Sequence edits in a nanobody designed against a mannose-6-phosphate isomerase domain protein

The target is a bacterial mannose-6-phosphate isomerase type II C-terminal domain-containing protein.

Target sequence: MIITWNLWGVEMKTIEKPWGKEEILFVGDKYVVKRLCMNPGKRCSKQYHKHKTETIYVLSGVLLIYFDHEILTLTKGDHITILPGVNHRMKGGLTFSFPDHPAVYLECSTTELDDVVRLEDDYGRE

Starting nanobody, numbered sequentially rather than by an antibody scheme: EVQLVESGGGVVQPGGSLRLSCAASGFTLRNAILYWYRQAAGIERELIASIMVGGYTEYVDSVKGRFTISRDNSENTMYLQMNSLRAEDTGLYYCTALYIGSIDDDEGDELYWGQGTLVTVSS

All structures and outcomes here come from computational prediction, not from measurement.

Round 1 makes the edit D104S in the binder's CDR3 loop, and the variant is predicted to bind far worse than the starting design. Binder Asp104 forms a salt bridge with target Lys46, although it also lies near the target's negative Glu120. With serine, the model cannot place the binder with confidence. A short, neutral side chain cannot keep the salt bridge, which seems to be worth more than any relief from repulsion. The starting design remains the parent, the best design so far and the one on which the next edit is made.

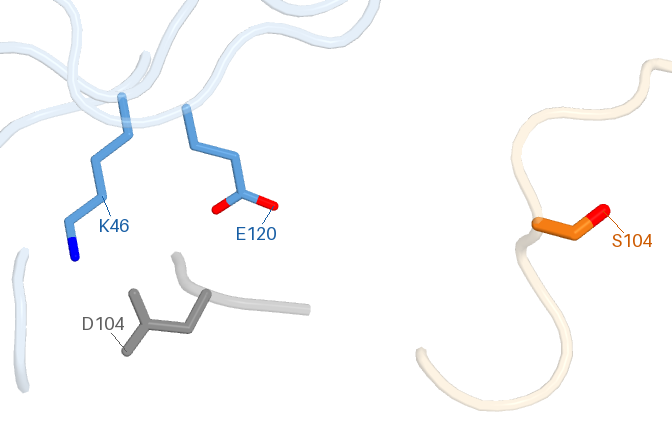
D104S laid onto the parent's pose, with the old side chain in gray, the new one in orange, and target Lys46 and Glu120 in blue. These views use one predicted model apiece and draw its polar contacts as dashes; the text follows the consensus of the predictions, so the two can differ.

Round 2 combines a CDR1 edit with a CDR2 edit, Y35F/E58H. By the model, this variant is much less likely to bind, and it is set aside. In the parent, binder Tyr35 has no consistent contact with the target, whereas Glu58 rests against target Thr95 and Phe96 and hydrogen-bonds to Ser97 and to the backbone of Phe96 and Ser97. The variant has no reliable pose. Losing the glutamate is the natural suspect, but the pair does not separate the two edits.

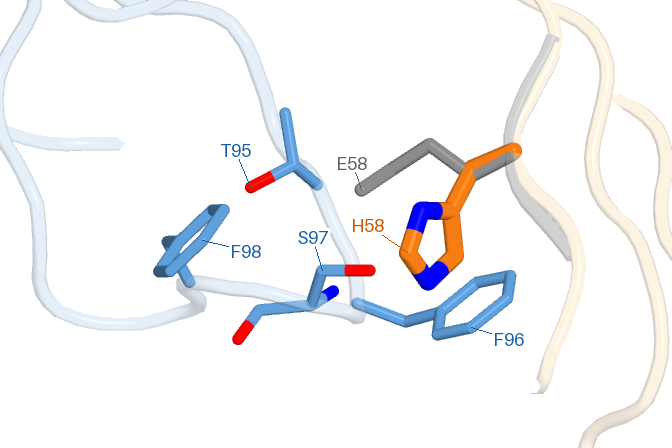
E58H overlaid on the parent's pose, beside target Thr95, Phe96, Ser97 and Phe98.

In round 3, D105E in CDR3 is predicted to bind better. Binder residue 105 hydrogen-bonds to target Arg43 through its backbone both before and after, so lengthening the side chain by a carbon preserves that bond as well as the negative charge. Elsewhere, binder Ile33 gains a contact with target Leu94. The benefit may come from a small shift in how the binder sits, since the local contacts do not explain it. D105E is carried forward in the new parent.

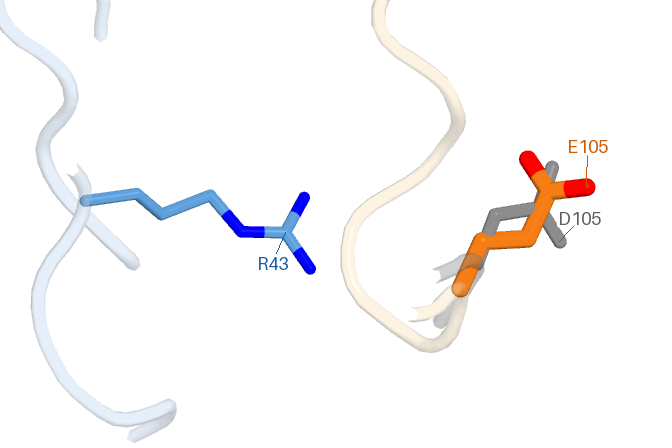
D105E next to target Arg43.

Round 4 tries E58R in CDR2, and predicted binding is far worse than the parent's. The model no longer settles on a pose. Glutamate's carboxylate is well suited to accepting hydrogen bonds from the target loop at Phe96 and Ser97. Arginine is longer, positive and a hydrogen-bond donor, so it probably cannot take over that role. The parent keeps Glu58.

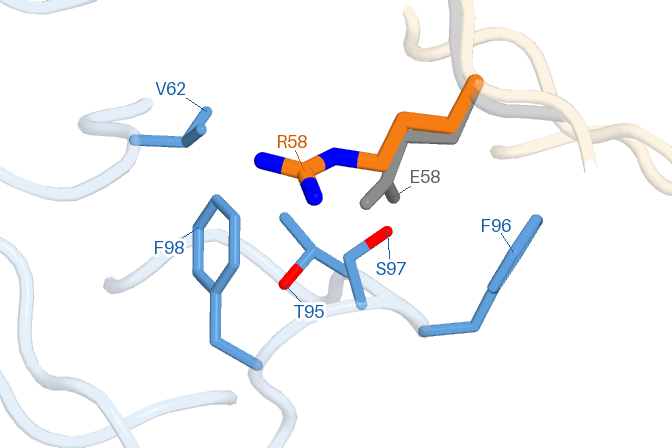
E58R placed on the parent's pose, with target Val62 and the stretch from Thr95 to Phe98.

The CDR1 edit I33V, in round 5, leaves the design much less likely to bind, by the model. Binder Ile33 leans against target Leu94, while valine, one carbon smaller, makes no lasting contact. Binder Met52 also loses touch with target Gly93, Leu94 and Thr95. This suggests that Ile33 and Met52 work as one hydrophobic patch, in which shortening one member loosens the other. The edit is dropped.

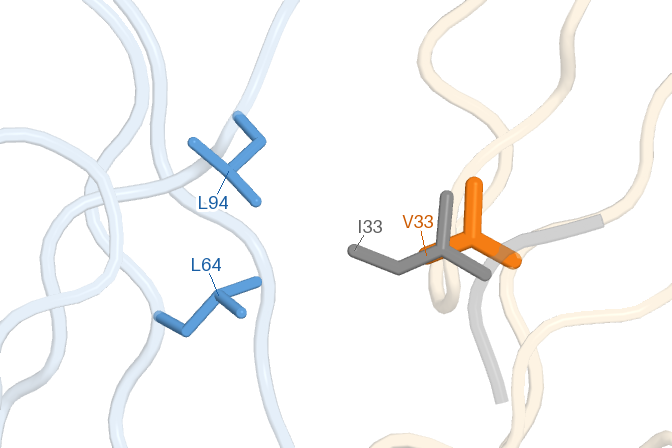
I33V with target Leu64 and Leu94.

Round 6 returns to CDR2 with E58I, which is predicted to bind far worse and is not kept. No dependable pose emerges. Isoleucine could in principle offer a nonpolar surface to target Phe96, but its side chain cannot make the hydrogen bonds that binder Glu58 makes with that loop. Hydrophobic contact alone appears insufficient here.

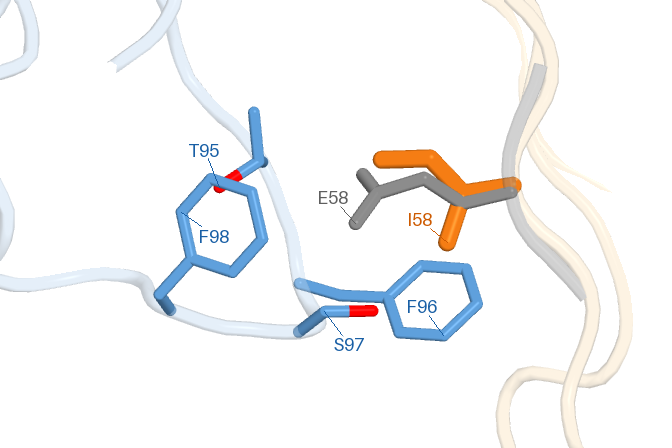
E58I superimposed on the parent's pose, near target Thr95, Phe96, Ser97 and Phe98.

With V53I, also in CDR2, the round 7 variant is predicted to bind worse. Both valine and isoleucine touch target Ile71, and the variant adds a hydrogen bond from its backbone to target Thr73. Meanwhile binder Met52 trades target Thr95 for Leu64, and binder Glu107 loses contact with target Arg43. These mixed changes give no clear cause, but they show that an added hydrogen bond does not guarantee a better design. Val53 stays.

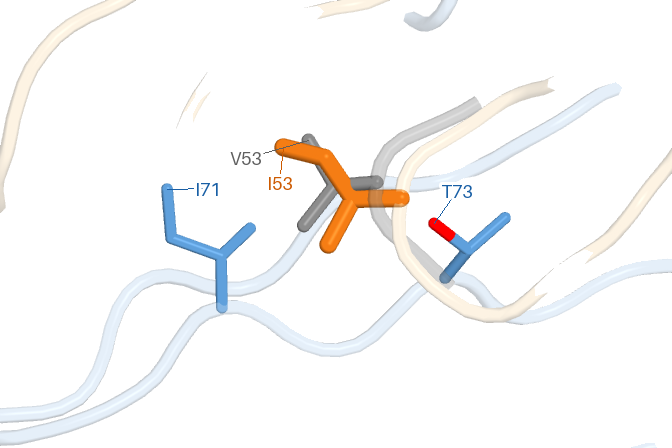
V53I alongside target Ile71 and Thr73.

Round 8 introduces G108P in CDR3, and by the model the result is more likely to bind. Binder Gly108 has no regular partner, whereas proline lies against target Arg43, a contact that neighboring binder Glu107 gives up. Binder Met52 also moves from target Leu94 and Thr95 to Leu64. Glycine is the most flexible residue and proline the most constrained, so the edit may steady the loop as well as give the arginine a ring to rest on. The parent now carries D105E/G108P.

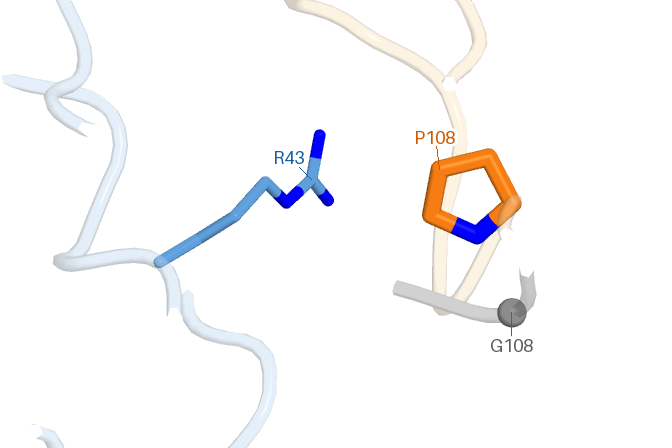
G108P beside target Arg43.

Round 9 changes the adjacent CDR3 residue with E107F. The variant is predicted to bind far worse and is discarded. In this parent, binder Glu107 only grazes target Arg43 and Asp122, and phenylalanine does little more than brush Arg43 and Lys91. Farther away, binder Ile33, Met52 and Ile100 lose their contacts with target Leu94, Leu64 and Lys91, respectively. An acidic side chain may suit this charged neighborhood, or support the loop's shape, even when its direct contact is slight.

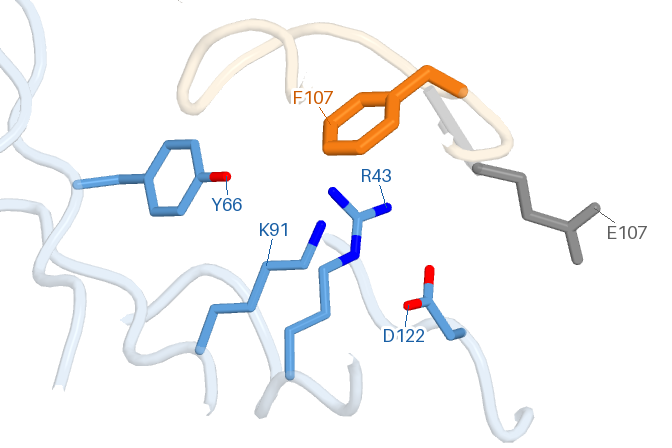
E107F among target Arg43, Tyr66, Lys91 and Asp122.

In round 10, M52L/I103F alters CDR2 and CDR3 together, and the model finds binding much less likely. Binder Met52 touches target Leu64 and Gly93, while leucine reaches Val62 instead. Binder Ile103 nestles among target Lys46, Tyr66, Phe67, Asn87, His88 and Arg89. Phenylalanine keeps these neighbors and adds Asp68 and Leu119, but its backbone hydrogen bond switches from Arg89 to Lys46. The backbone of binder Glu105 likewise leaves target Arg43 for Lys46, and binder Asp104 loses its salt bridge. CDR3 thus seems to be displaced, although neither edit can be blamed alone. Neither is retained.

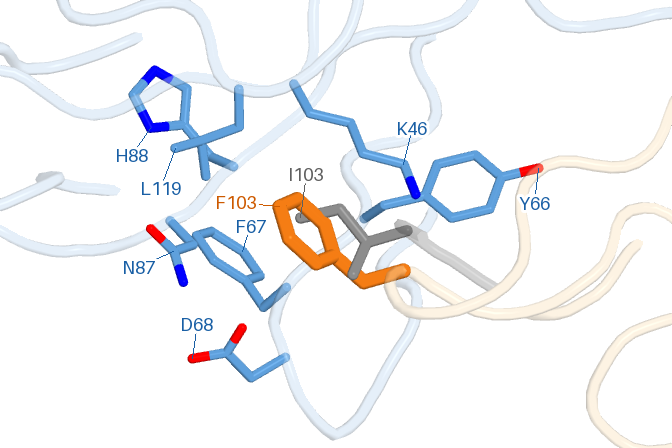
I103F surrounded by target Lys46, Tyr66, Phe67, Asp68, Asn87, His88 and Leu119.

Predicted binding is far worse after round 11, which makes the CDR3 edit D109G. Binder Asp109 forms a salt bridge with target Lys91, and glycine offers nothing in its place. Binder Pro108 also comes away from target Arg43, and binder Met52 from target Leu64. The lost charge pair and a looser backbone probably outweigh the easing of a repulsion between binder Asp106 and target Glu120. The parent is unchanged.

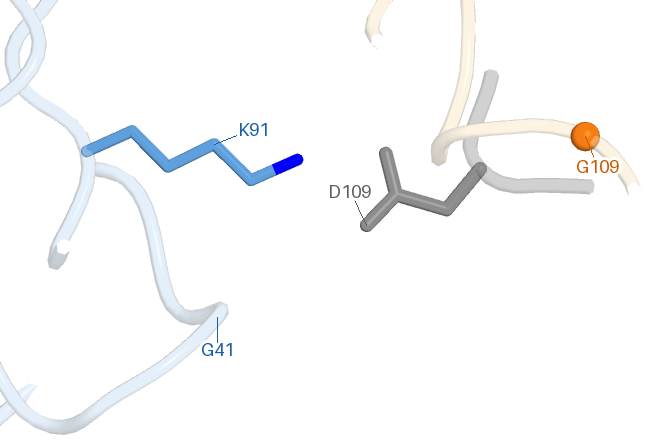
D109G with target Gly41 and Lys91.

Round 12 tests E107G in CDR3, and this design is much less likely to bind, by the model. The glutamate's faint contacts with target Arg43 and Asp122 disappear. Binder Asp106 now meets target Arg43 and forms a salt bridge with Lys91, but binder Ile33 leaves target Leu94, binder Ile100 leaves Lys91, and a backbone hydrogen bond from binder Val53 to target Thr73 is lost. Both a large replacement and a tiny one disturb the same two isoleucines, which suggests that Glu107 helps seat the binder as a whole. It stays in the parent.

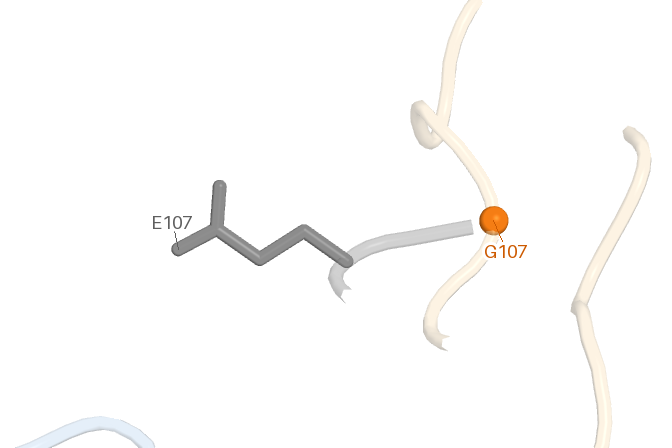
E107G with the old binder laid onto the new pose and no target residue close enough to draw.

Round 13 pairs edits in CDR1 and CDR3, L29F/L111K, and the variant is predicted to bind better. Neither position is in sustained contact with the target, before or after. However, the backbone of binder Ser102 gains a hydrogen bond to target Arg43. Binder Asp104 and Asp106 also no longer sit close to target Glu120, nor Asp106 to target Asp122. The effect looks indirect, perhaps an adjustment of CDR3 that keeps like charges apart, and it cannot be assigned to either edit. Both join D105E/G108P in the parent.

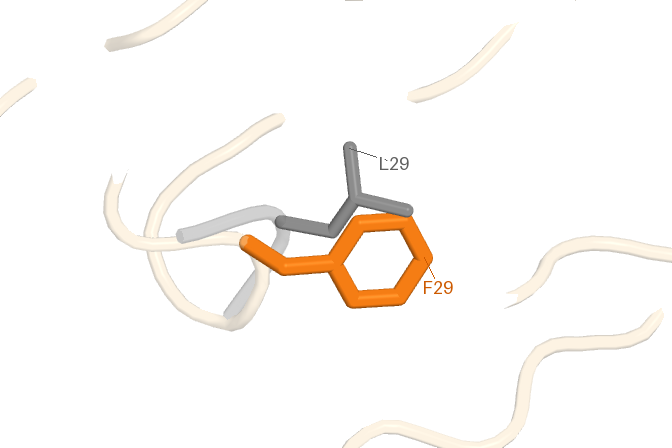
L29F, with no target residue near enough to be shown.

E58W, the CDR2 edit of round 14, is predicted to bind far worse and is left behind. The model finds no convincing placement for the variant. Tryptophan is bulky and lacks the carboxylate with which binder Glu58 can grip target Phe96 and Ser97. Positive, aliphatic and aromatic replacements have each fared badly alone, pointing to a need for a hydrogen-bond acceptor of suitable reach.

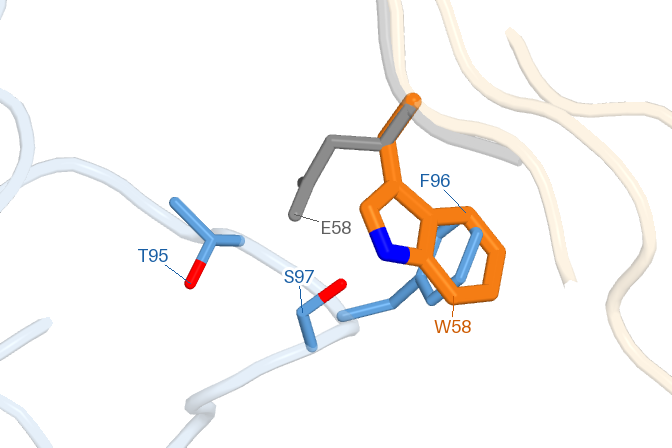
E58W set onto the parent's pose, by target Thr95, Phe96 and Ser97.

Round 15 makes I100Y in CDR3, and binding becomes much less likely, by the model. Binder Ile100 fits against target Ile71 and Lys91 while its backbone hydrogen-bonds to target Tyr66. The variant's pose is too uncertain to read contacts from. Plausibly, the larger ring does not fit the space and pushes the backbone out of bonding range. Ile100 is kept.

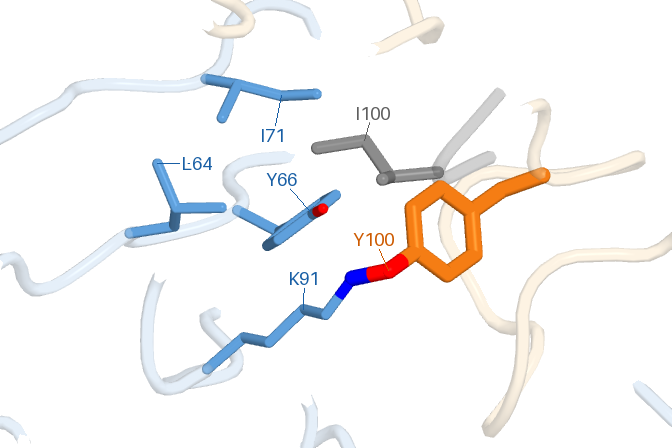
I100Y overlaid on the parent's pose, among target Leu64, Tyr66, Ile71 and Lys91.

Round 16 takes the CDR2 edit M52L on its own, and it is predicted to bind far worse. In this parent, binder Met52 lies across target Thr73, Gly93 and Leu94, while the leucine variant cannot be positioned reliably. Both side chains are hydrophobic, so shape is the likely difference: slender, flexible methionine can follow a surface that branched leucine cannot. M52L could therefore account for the round 10 result, leaving the effect of I103F alone unknown. Met52 remains.

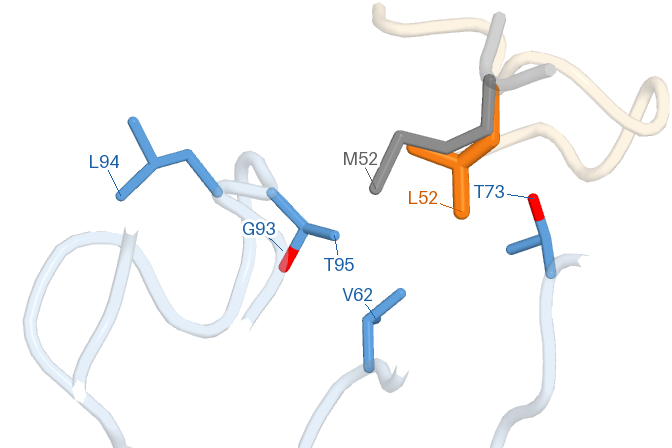
M52L laid onto the parent's pose, with target Val62, Thr73, Gly93, Leu94 and Thr95.

In round 17, the CDR1 pair R30N/Y35F is much less likely to bind, by the model, and is not adopted. In the parent, binder Arg30 only skims target His69, as binder Tyr35 does target Leu94, yet the variant has no trustworthy pose. Such light contacts do not explain so large a drop. Y35F also appears in round 2, so the tyrosine hydroxyl may matter, but no variant isolates it.

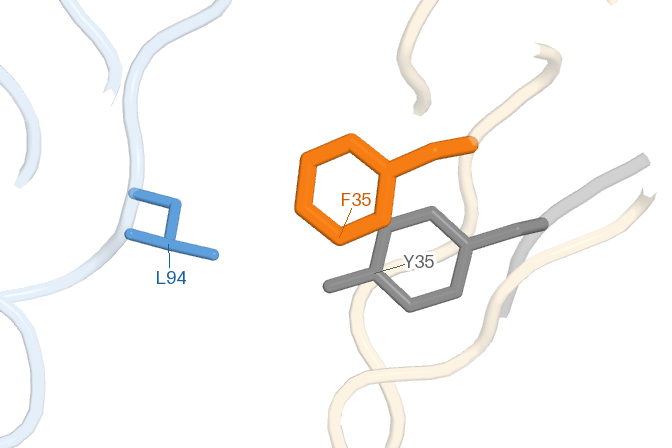
Y35F near target Leu94.

The best design overall comes from round 13 and carries L29F/D105E/G108P/L111K. It is predicted to bind far better than the starting nanobody, and its interface is modelled with confidence.

Final sequence: EVQLVESGGGVVQPGGSLRLSCAASGFTFRNAILYWYRQAAGIERELIASIMVGGYTEYVDSVKGRFTISRDNSENTMYLQMNSLRAEDTGLYYCTALYIGSIDEDEPDEKYWGQGTLVTVSS

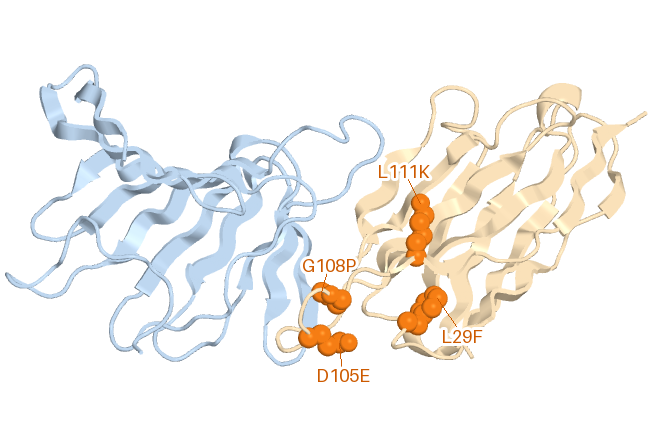
The whole final complex, with the target in pale blue, the binder in pale orange and the side chains that differ from the start as orange spheres.

Against this target, the predictions favor a binder that holds two areas. The first is the target loop from Gly93 to Ser97. Here the binder does best with glutamate at 58 for hydrogen bonds, flexible methionine at 52 and isoleucine at 33 for nonpolar contact. Binder Leu47, Ser50 and Val60 surround target Phe96, and binder Tyr56 covers target Val62 and Thr75, though none of these is tested by an edit. Nearby, valine is preferred over isoleucine at binder position 53, against target Ile71.

The second area is the mixed hydrophobic and charged surface met by CDR3. The favored binder has isoleucines at 100 and 103, backbone hydrogen bonds to target Arg43, Tyr66 and Arg89, and aspartates at 104 and 109 to pair with target Lys46 and Lys91. The predictions also prefer glutamates at binder positions 105 and 107, proline at 108, and Phe29 together with Lys111. They argue against removing the acids at 58, 104, 107 or 109, against aromatic rings at 58, 100 or 107, and against assuming that a swap between similar hydrophobic residues at 33, 52 or 53 is harmless.